Researcher: The target is a nuclear transport factor 2 family protein: MSSTEDVLDHHLDAFGAQDMEENLKDYGEDSVLITHSDVFRGIDEIEGAFEAFFEEFDHSDTELSVDRKVIEGDVAYITWNAETPENVYEFATDTFLIRDGAIETQTLGAVVSPKD

The starting antibody Fv, numbered sequentially along each chain, is: VH: EVQLQESGPSLVKPSQTLSLTCSVTGDSIRFLGWSWIRKFPGNKLEYMGYIDVLGTINYHPSLKSRISITRDTSKNQYYLQLNSVTTEDTATYYCASHNGRVWGAGTTVTVSS VL: DIVLTQSPATLSVTPGDSVSLSCRASQSVSGRLHWYQQKSHESPRLLIKYASTLESGIPSRFSGSGSGTDFTLSINSVETEDFGMYFCQQTLNGQYTFGGGTKLEIK

Co-folded model of the target and the binder:
Amino acid sequence: MSSTEDVLDHHLDAFGAQDMEENLKDYGEDSVLITHSDVFRGIDEIEGAFEAFFEEFDHSDTELSVDRKVIEGDVAYITWNAETPENVYEFATDTFLIRDGAIETQTLGAVVSPKD
Amino acid sequence: EVQLQESGPSLVKPSQTLSLTCSVTGDSIRFLGWSWIRKFPGNKLEYMGYIDVLGTINYHPSLKSRISITRDTSKNQYYLQLNSVTTEDTATYYCASHNGRVWGAGTTVTVSS
Amino acid sequence: DIVLTQSPATLSVTPGDSVSLSCRASQSVSGRLHWYQQKSHESPRLLIKYASTLESGIPSRFSGSGSGTDFTLSINSVETEDFGMYFCQQTLNGQYTFGGGTKLEIK
Repeated sequence: MSSTEDVLDHHLDAFGAQDMEENLKDYGEDSVLITHSDVFRGIDEIEGAFEAFFEEFDHSDTELSVDRKVIEGDVAYITWNAETPENVYEFATDTFLIRDGAIETQTLGAVVSPKD
Repeated sequence: EVQLQESGPSLVKPSQTLSLTCSVTGDSIRFLGWSWIRKFPGNKLEYMGYIDVLGTINYHPSLKSRISITRDTSKNQYYLQLNSVTTEDTATYYCASHNGRVWGAGTTVTVSS
Repeated sequence: DIVLTQSPATLSVTPGDSVSLSCRASQSVSGRLHWYQQKSHESPRLLIKYASTLESGIPSRFSGSGSGTDFTLSINSVETEDFGMYFCQQTLNGQYTFGGGTKLEIK
């Protein structure tokens, strides 16, 4: 049985490697991803969202740093920043509700500035 | 199969606003970034800007003061507005996926009195 | 602004010839250089991404090479369907630009 932190760490590793197959193992059929601009319901829509994220982040020039990690029961919380070839993520935060070894709900908010 | 189609006026008067719509079929626009590109007479291509899956917008610096790119995910459409057009904005306008893999057929817009 | 200079402006060849098209960037683009083909009355078509990666569905006679500021699109044994315009595009730092194009035409 994976702990909340084990699921979070696997998610961070899968995202860092841009490994879709491993990334999706952390989600259930009815998982929900909520961003500051949209809601992705179910694993097919979540996969679509991560295809876009991976396309942006999967470059040798990408820098990604997790600044804070908090585990409180079933809830995981991170803040992070990044620089991709296209954007600067000045501040971003995710909250994860993790139950039965899977991400049930994830939120994402970010301050994103396009690079000039 | 994802398909894109531009629509809007073929003739716009100087100083007016050019408004174009890109209608997307075959997949949701929520899952990709989307761009506007134009081709001037003489075969010069100019990248105008894009909107990504998080709603982040990037515009070509020369257009930044007069361009707007927006999307409506419920209609599966995204839009270009270009304010204060001049005859130098006469071009064929394309919508395209940001990764460059899918393009619309293009729509020619003439700016003339 | 990163300027992409393509040469030659026009290249006249006979089908079966092998050709190379040049794209030179005013500063390094870190391999974020892509090649498009545009035939008359058609939309651009992506051929090569990230300098050397062939896009799915593109014939293997197309190849790309180069890094930094100097990039080359090669066509091995030009076919009649290959005539048209070729553009390079750079995508460094969100400020995308295209080269001026090379016209590949029948001799």

Every structure and binding outcome here is computed, not measured.

The first step is VH L54N, in CDR-H2. The leucine rests against target T35, H36 and F53, and its backbone hydrogen-bonds to H36 and S37. Would this replacement improve our hit?

Modeller: No, a large predicted setback. No reliable pose emerges; asparagine is probably too polar for the leucine's niche.

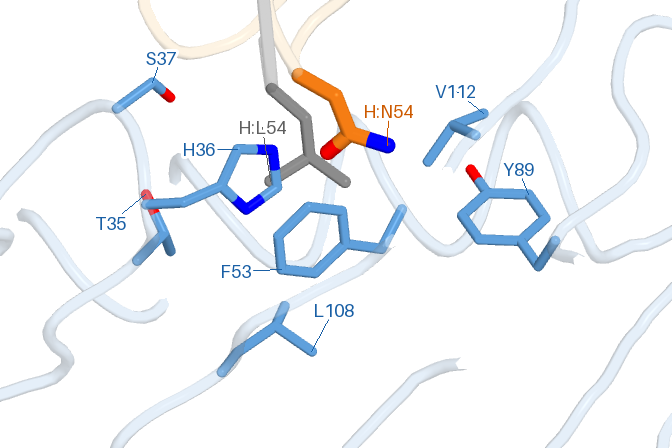
VH L54N overlaid on the parent pose near target T35, H36 and F53, with the old side chain gray, the new orange and target residues blue. In every panel, a dashed line is a polar contact in that particular model; the text goes by what most predictions agree on, which may be fewer bonds.

Researcher: At the same leucine, does VH L54Y retain, exceed or fall short of the parent sequence's binding?

Modeller: It is predicted to fall far short, again without a credible pose. The niche may limit size as well as polarity.

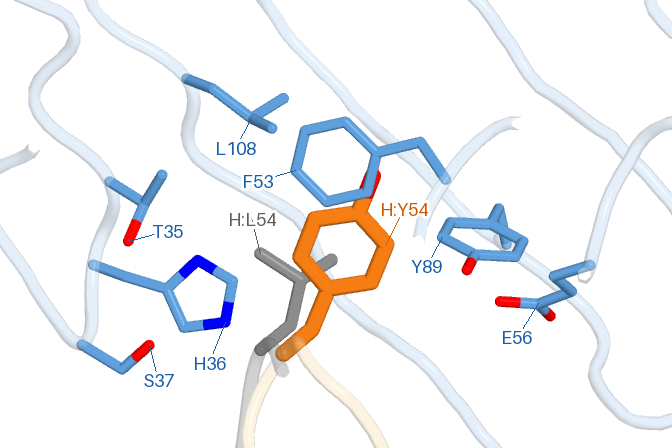
VH L54Y overlaid on the parent pose near target T35, H36 and F53.

Researcher: VH D52, in CDR-H2, lies near the like-charged target E56. Is D52N harmful or helpful?

Modeller: Neither, by prediction, so D52 stays. Asparagine only grazes target E56 and N87, and removing the charge apparently gains little.

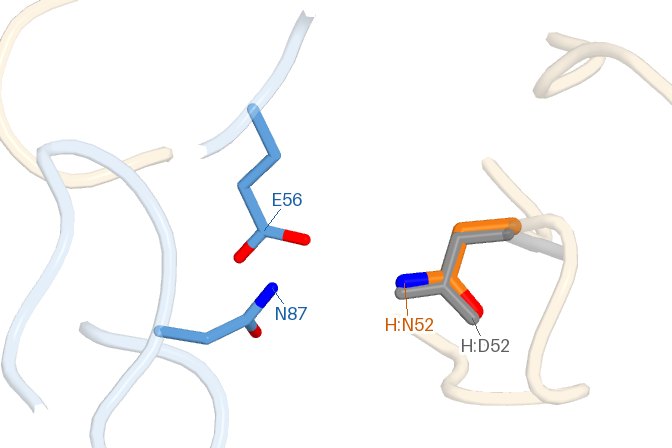
VH D52N beside target E56 and N87.

Researcher: VH R30, in CDR-H1, forms salt bridges with target D38 and E45, contacts F40 and hydrogen-bonds to V39's backbone. Would R30K be an improvement?

Modeller: No, a large computed setback, with no dependable pose. In this background, the shorter lysine may not sustain arginine's network.

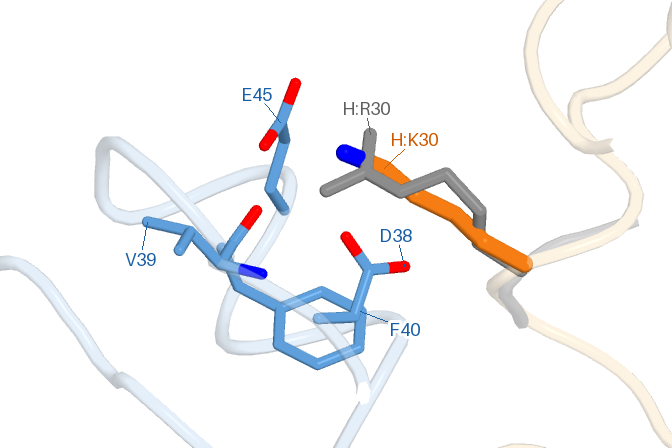
VH R30K overlaid on the parent pose near target D38, V39, F40 and E45.

Researcher: VH N58, in CDR-H2, lies against target P114 and hydrogen-bonds to K115's backbone. How does N58M compare with the parent sequence?

Modeller: Its predicted binding falls far short, and its placement is uncertain. Flexible methionine presumably gives up the hydrogen bond without compensating.

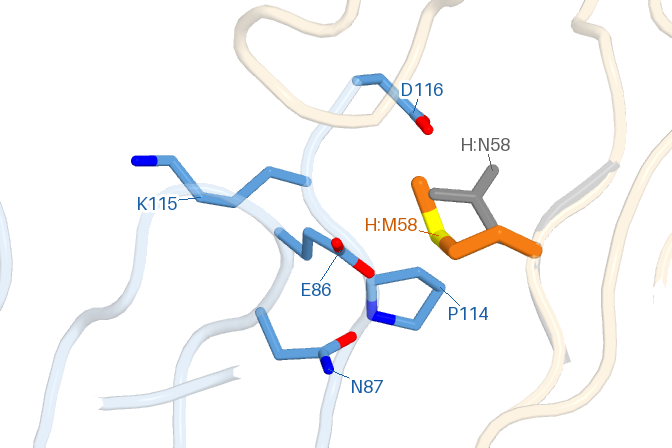
VH N58M overlaid on the parent pose near target P114 and K115.

Researcher: Is VH N58W, replacing that same asparagine, harmful or helpful?

Modeller: Very helpful in the predictions, and it enters the parent sequence. Tryptophan also lacks the bond to target K115 but lies against P114, and a broad aromatic face plausibly suits proline's ring. Elsewhere, VH R30 and V53 lose their packing against target D38 and F53, respectively.

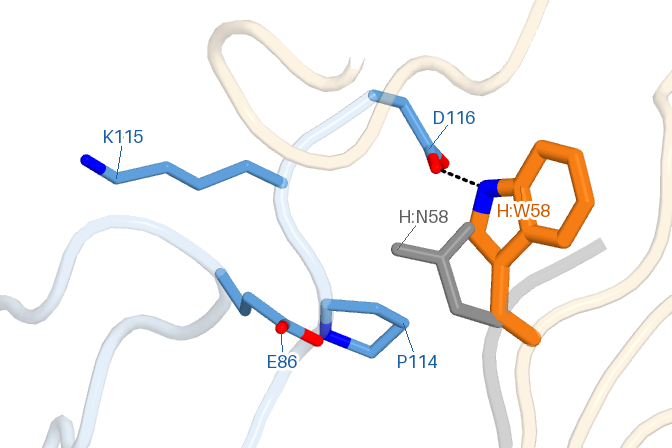
VH N58W beside target P114 and K115.

Researcher: VH R30 still bonds to target D38, V39 and E45 and touches F40. With W58 present, would R30K improve our hit?

Modeller: Yes, a predicted improvement, carried forward. Lysine keeps the V39, F40 and E45 contacts and leans on D38, which now pairs with framework VH R71. VH V53 regains target F53. Since this replacement failed earlier, W58 may have shifted the fit enough to accommodate it.

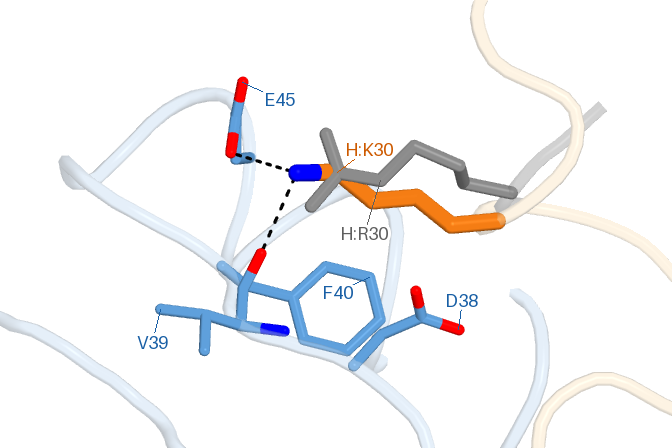
VH R30K beside target D38, V39, F40 and E45.

Researcher: VH Y50, in CDR-H2, now just brushes target E86 and P114. Does Y50W match, exceed or trail the parent sequence?

Modeller: It trails badly in modelled binding and finds no convincing pose. The larger ring may crowd its neighbours.

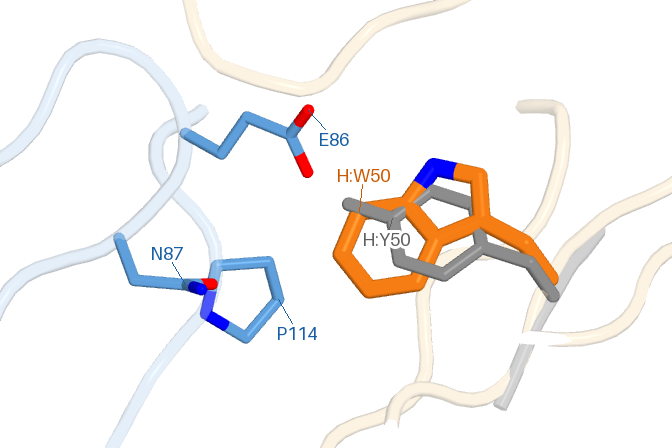
VH Y50W overlaid on the parent pose near target E86 and P114.

Researcher: Is VH K30T harmful or helpful, given the lysine's contacts with target D38, V39, F40 and E45?

Modeller: Very harmful, by prediction, with no trustworthy pose. Threonine is uncharged and probably too short to reach E45.

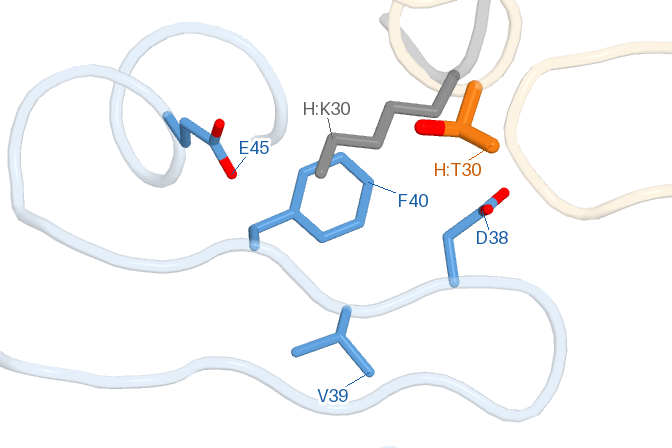
VH K30T overlaid on the parent pose near target D38, F40 and E45.

Researcher: VH H98, in CDR-H3, scarcely reaches target E86. Would swapping to H98K improve matters?

Modeller: Yes, a computed improvement, and it joins the parent sequence. Lysine forms a salt bridge with E86, likely helped by its reach and dependable charge. VH T56 gains contact with target S113 and VL N93 a backbone hydrogen bond with K115, although VH D52 now sits near the like-charged E86.

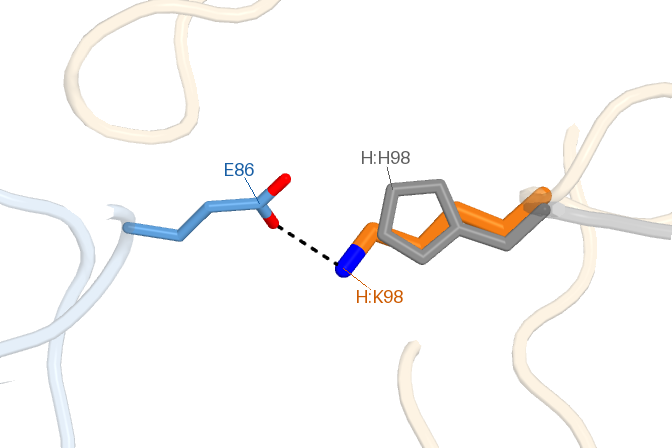
VH H98K beside target E86.

Researcher: VH F31, in CDR-H1, covers target F40, E45 and G48. How does F31R measure against the parent sequence?

Modeller: Its expected binding falls far short. Arginine keeps G48 and forms a salt bridge with target E51, but loses F40 and E45. Aromatic packing seems worth more here than a charge pair.

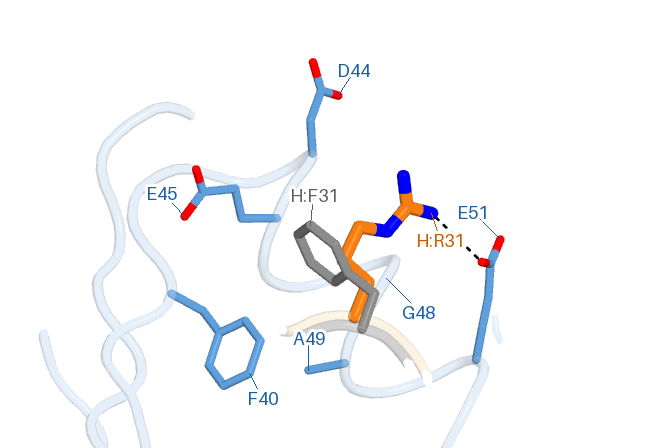
VH F31R beside target F40, E45, G48 and E51.

Researcher: The next step is VL G94Y, in CDR-L3, where glycine skims target P85 and E86. Harmful or helpful?

Modeller: Very harmful, the predictions suggest. No pose is reliable; the loop may need glycine's small size or backbone freedom.

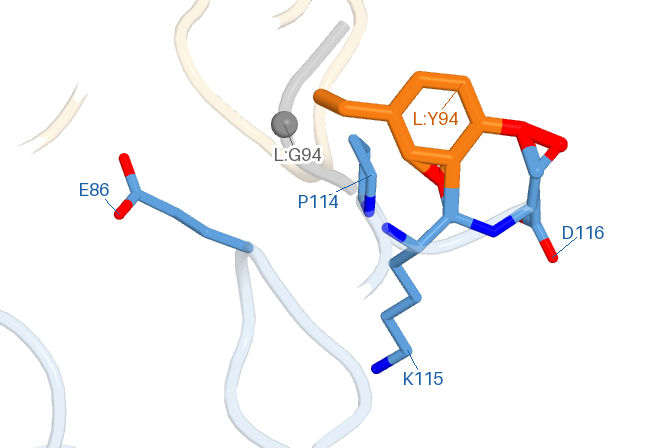
VL G94Y beside target E86, P114 and K115.

Researcher: Would VL G94R, at that same glycine, improve our hit?

Modeller: No, a large predicted setback. Arginine pairs with target E86 and lies along E55 and E56, but VH T56 loses target S113 and VH W58 loses P114. Accommodating a bulky side chain probably disturbs the wider fit.

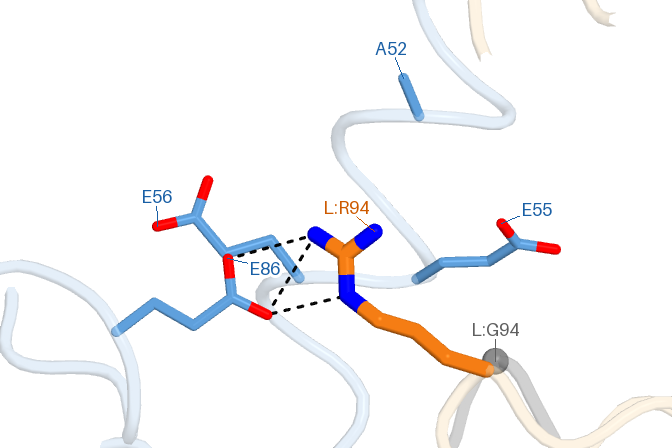
VL G94R near target E55, E56 and E86, with the parent binder overlaid on the new pose.

Researcher: VH V53, in CDR-H2, currently rests on target A52. Does V53I retain, exceed or fall short of the parent sequence's binding?

Modeller: It is predicted to retain it, so valine stays. Isoleucine adds target F40, A49 and F53, and VL G94 gains a backbone hydrogen bond with E86. The contacts don't explain the absence of a gain.

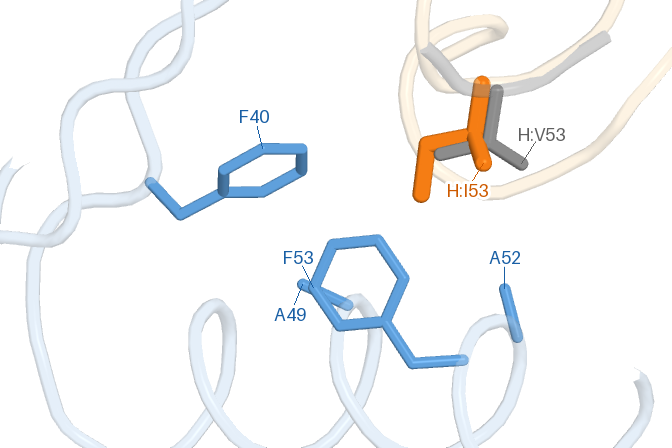
VH V53I beside target F40, A49, A52 and F53.

Researcher: VH T56, in CDR-H2, touches target S113 and P114. Is T56N harmful or helpful?

Modeller: Harmful, as modelled. Asparagine moves to target V112 and VH L54 gains Y89, but VH W58 loses P114 and VL N93 its backbone bond to K115. Threonine may help seat this stretch of the target.

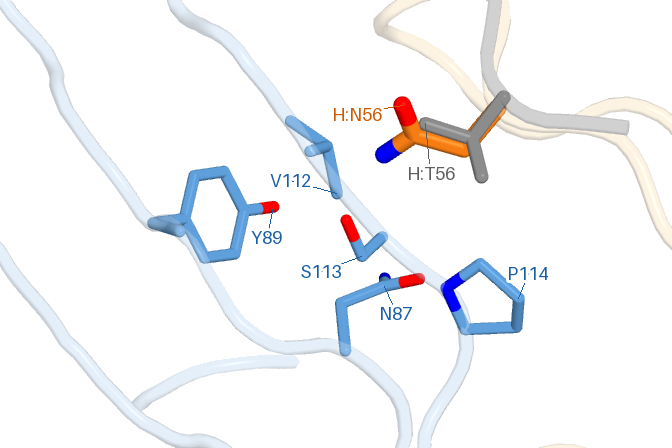
VH T56N beside target V112, S113 and P114.

Researcher: VH Y50 still only brushes target E86 and P114. Would Y50F be an improvement?

Modeller: No, a predicted setback. Phenylalanine makes no consistent target contact, VH T56 loses target S113, and VL N93 loses its backbone bond to K115. With tryptophan also disfavoured, both tyrosine's size and its hydroxyl may matter.

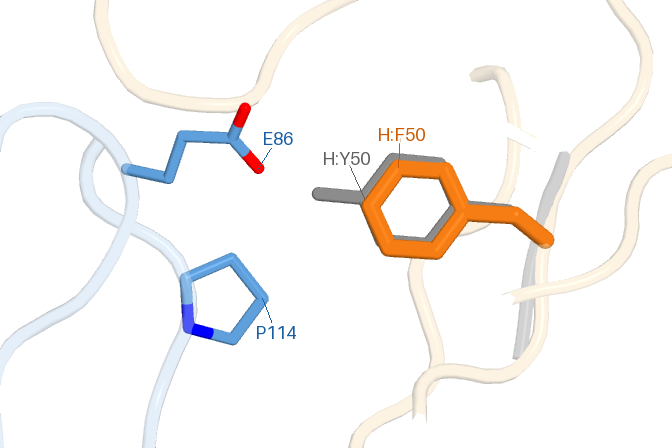
VH Y50F beside target E86 and P114.

Researcher: Which design comes out best?

Modeller: VH R30K+N58W+H98K, predicted to be far better than the start: VH: EVQLQESGPSLVKPSQTLSLTCSVTGDSIKFLGWSWIRKFPGNKLEYMGYIDVLGTIWYHPSLKSRISITRDTSKNQYYLQLNSVTTEDTATYYCASKNGRVWGAGTTVTVSS VL: DIVLTQSPATLSVTPGDSVSLSCRASQSVSGRLHWYQQKSHESPRLLIKYASTLESGIPSRFSGSGSGTDFTLSINSVETEDFGMYFCQQTLNGQYTFGGGTKLEIK

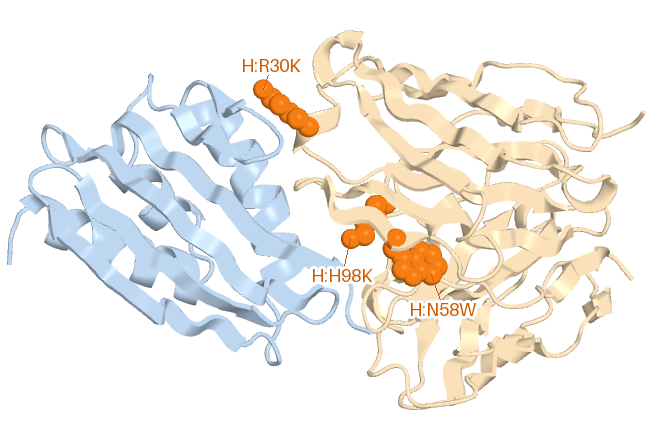
The whole final complex, with the target pale blue, the binder pale orange and the VH R30K+N58W+H98K side chains as orange spheres.

Researcher: What does this target want from a binder?

Modeller: The predictions favor well-placed positive charges: VH K98 against target E86 and, with W58 present, VH K30 against E45 and VH R71 against D38. They also favor fitted packing: tryptophan at VH 58 on target P114, phenylalanine at VH 31 on F40, leucine at VH 54 among T35, H36 and F53, and threonine at VH 56 beside S113.

They favor keeping VH Y50 and VL G94 despite their slight contacts, and avoiding a short neutral residue at VH 30, polarity or extra bulk at VH 54, and methionine at VH 58. A new salt bridge is not expected to pay when it costs existing packing, as with arginine at VH 31 or VL 94.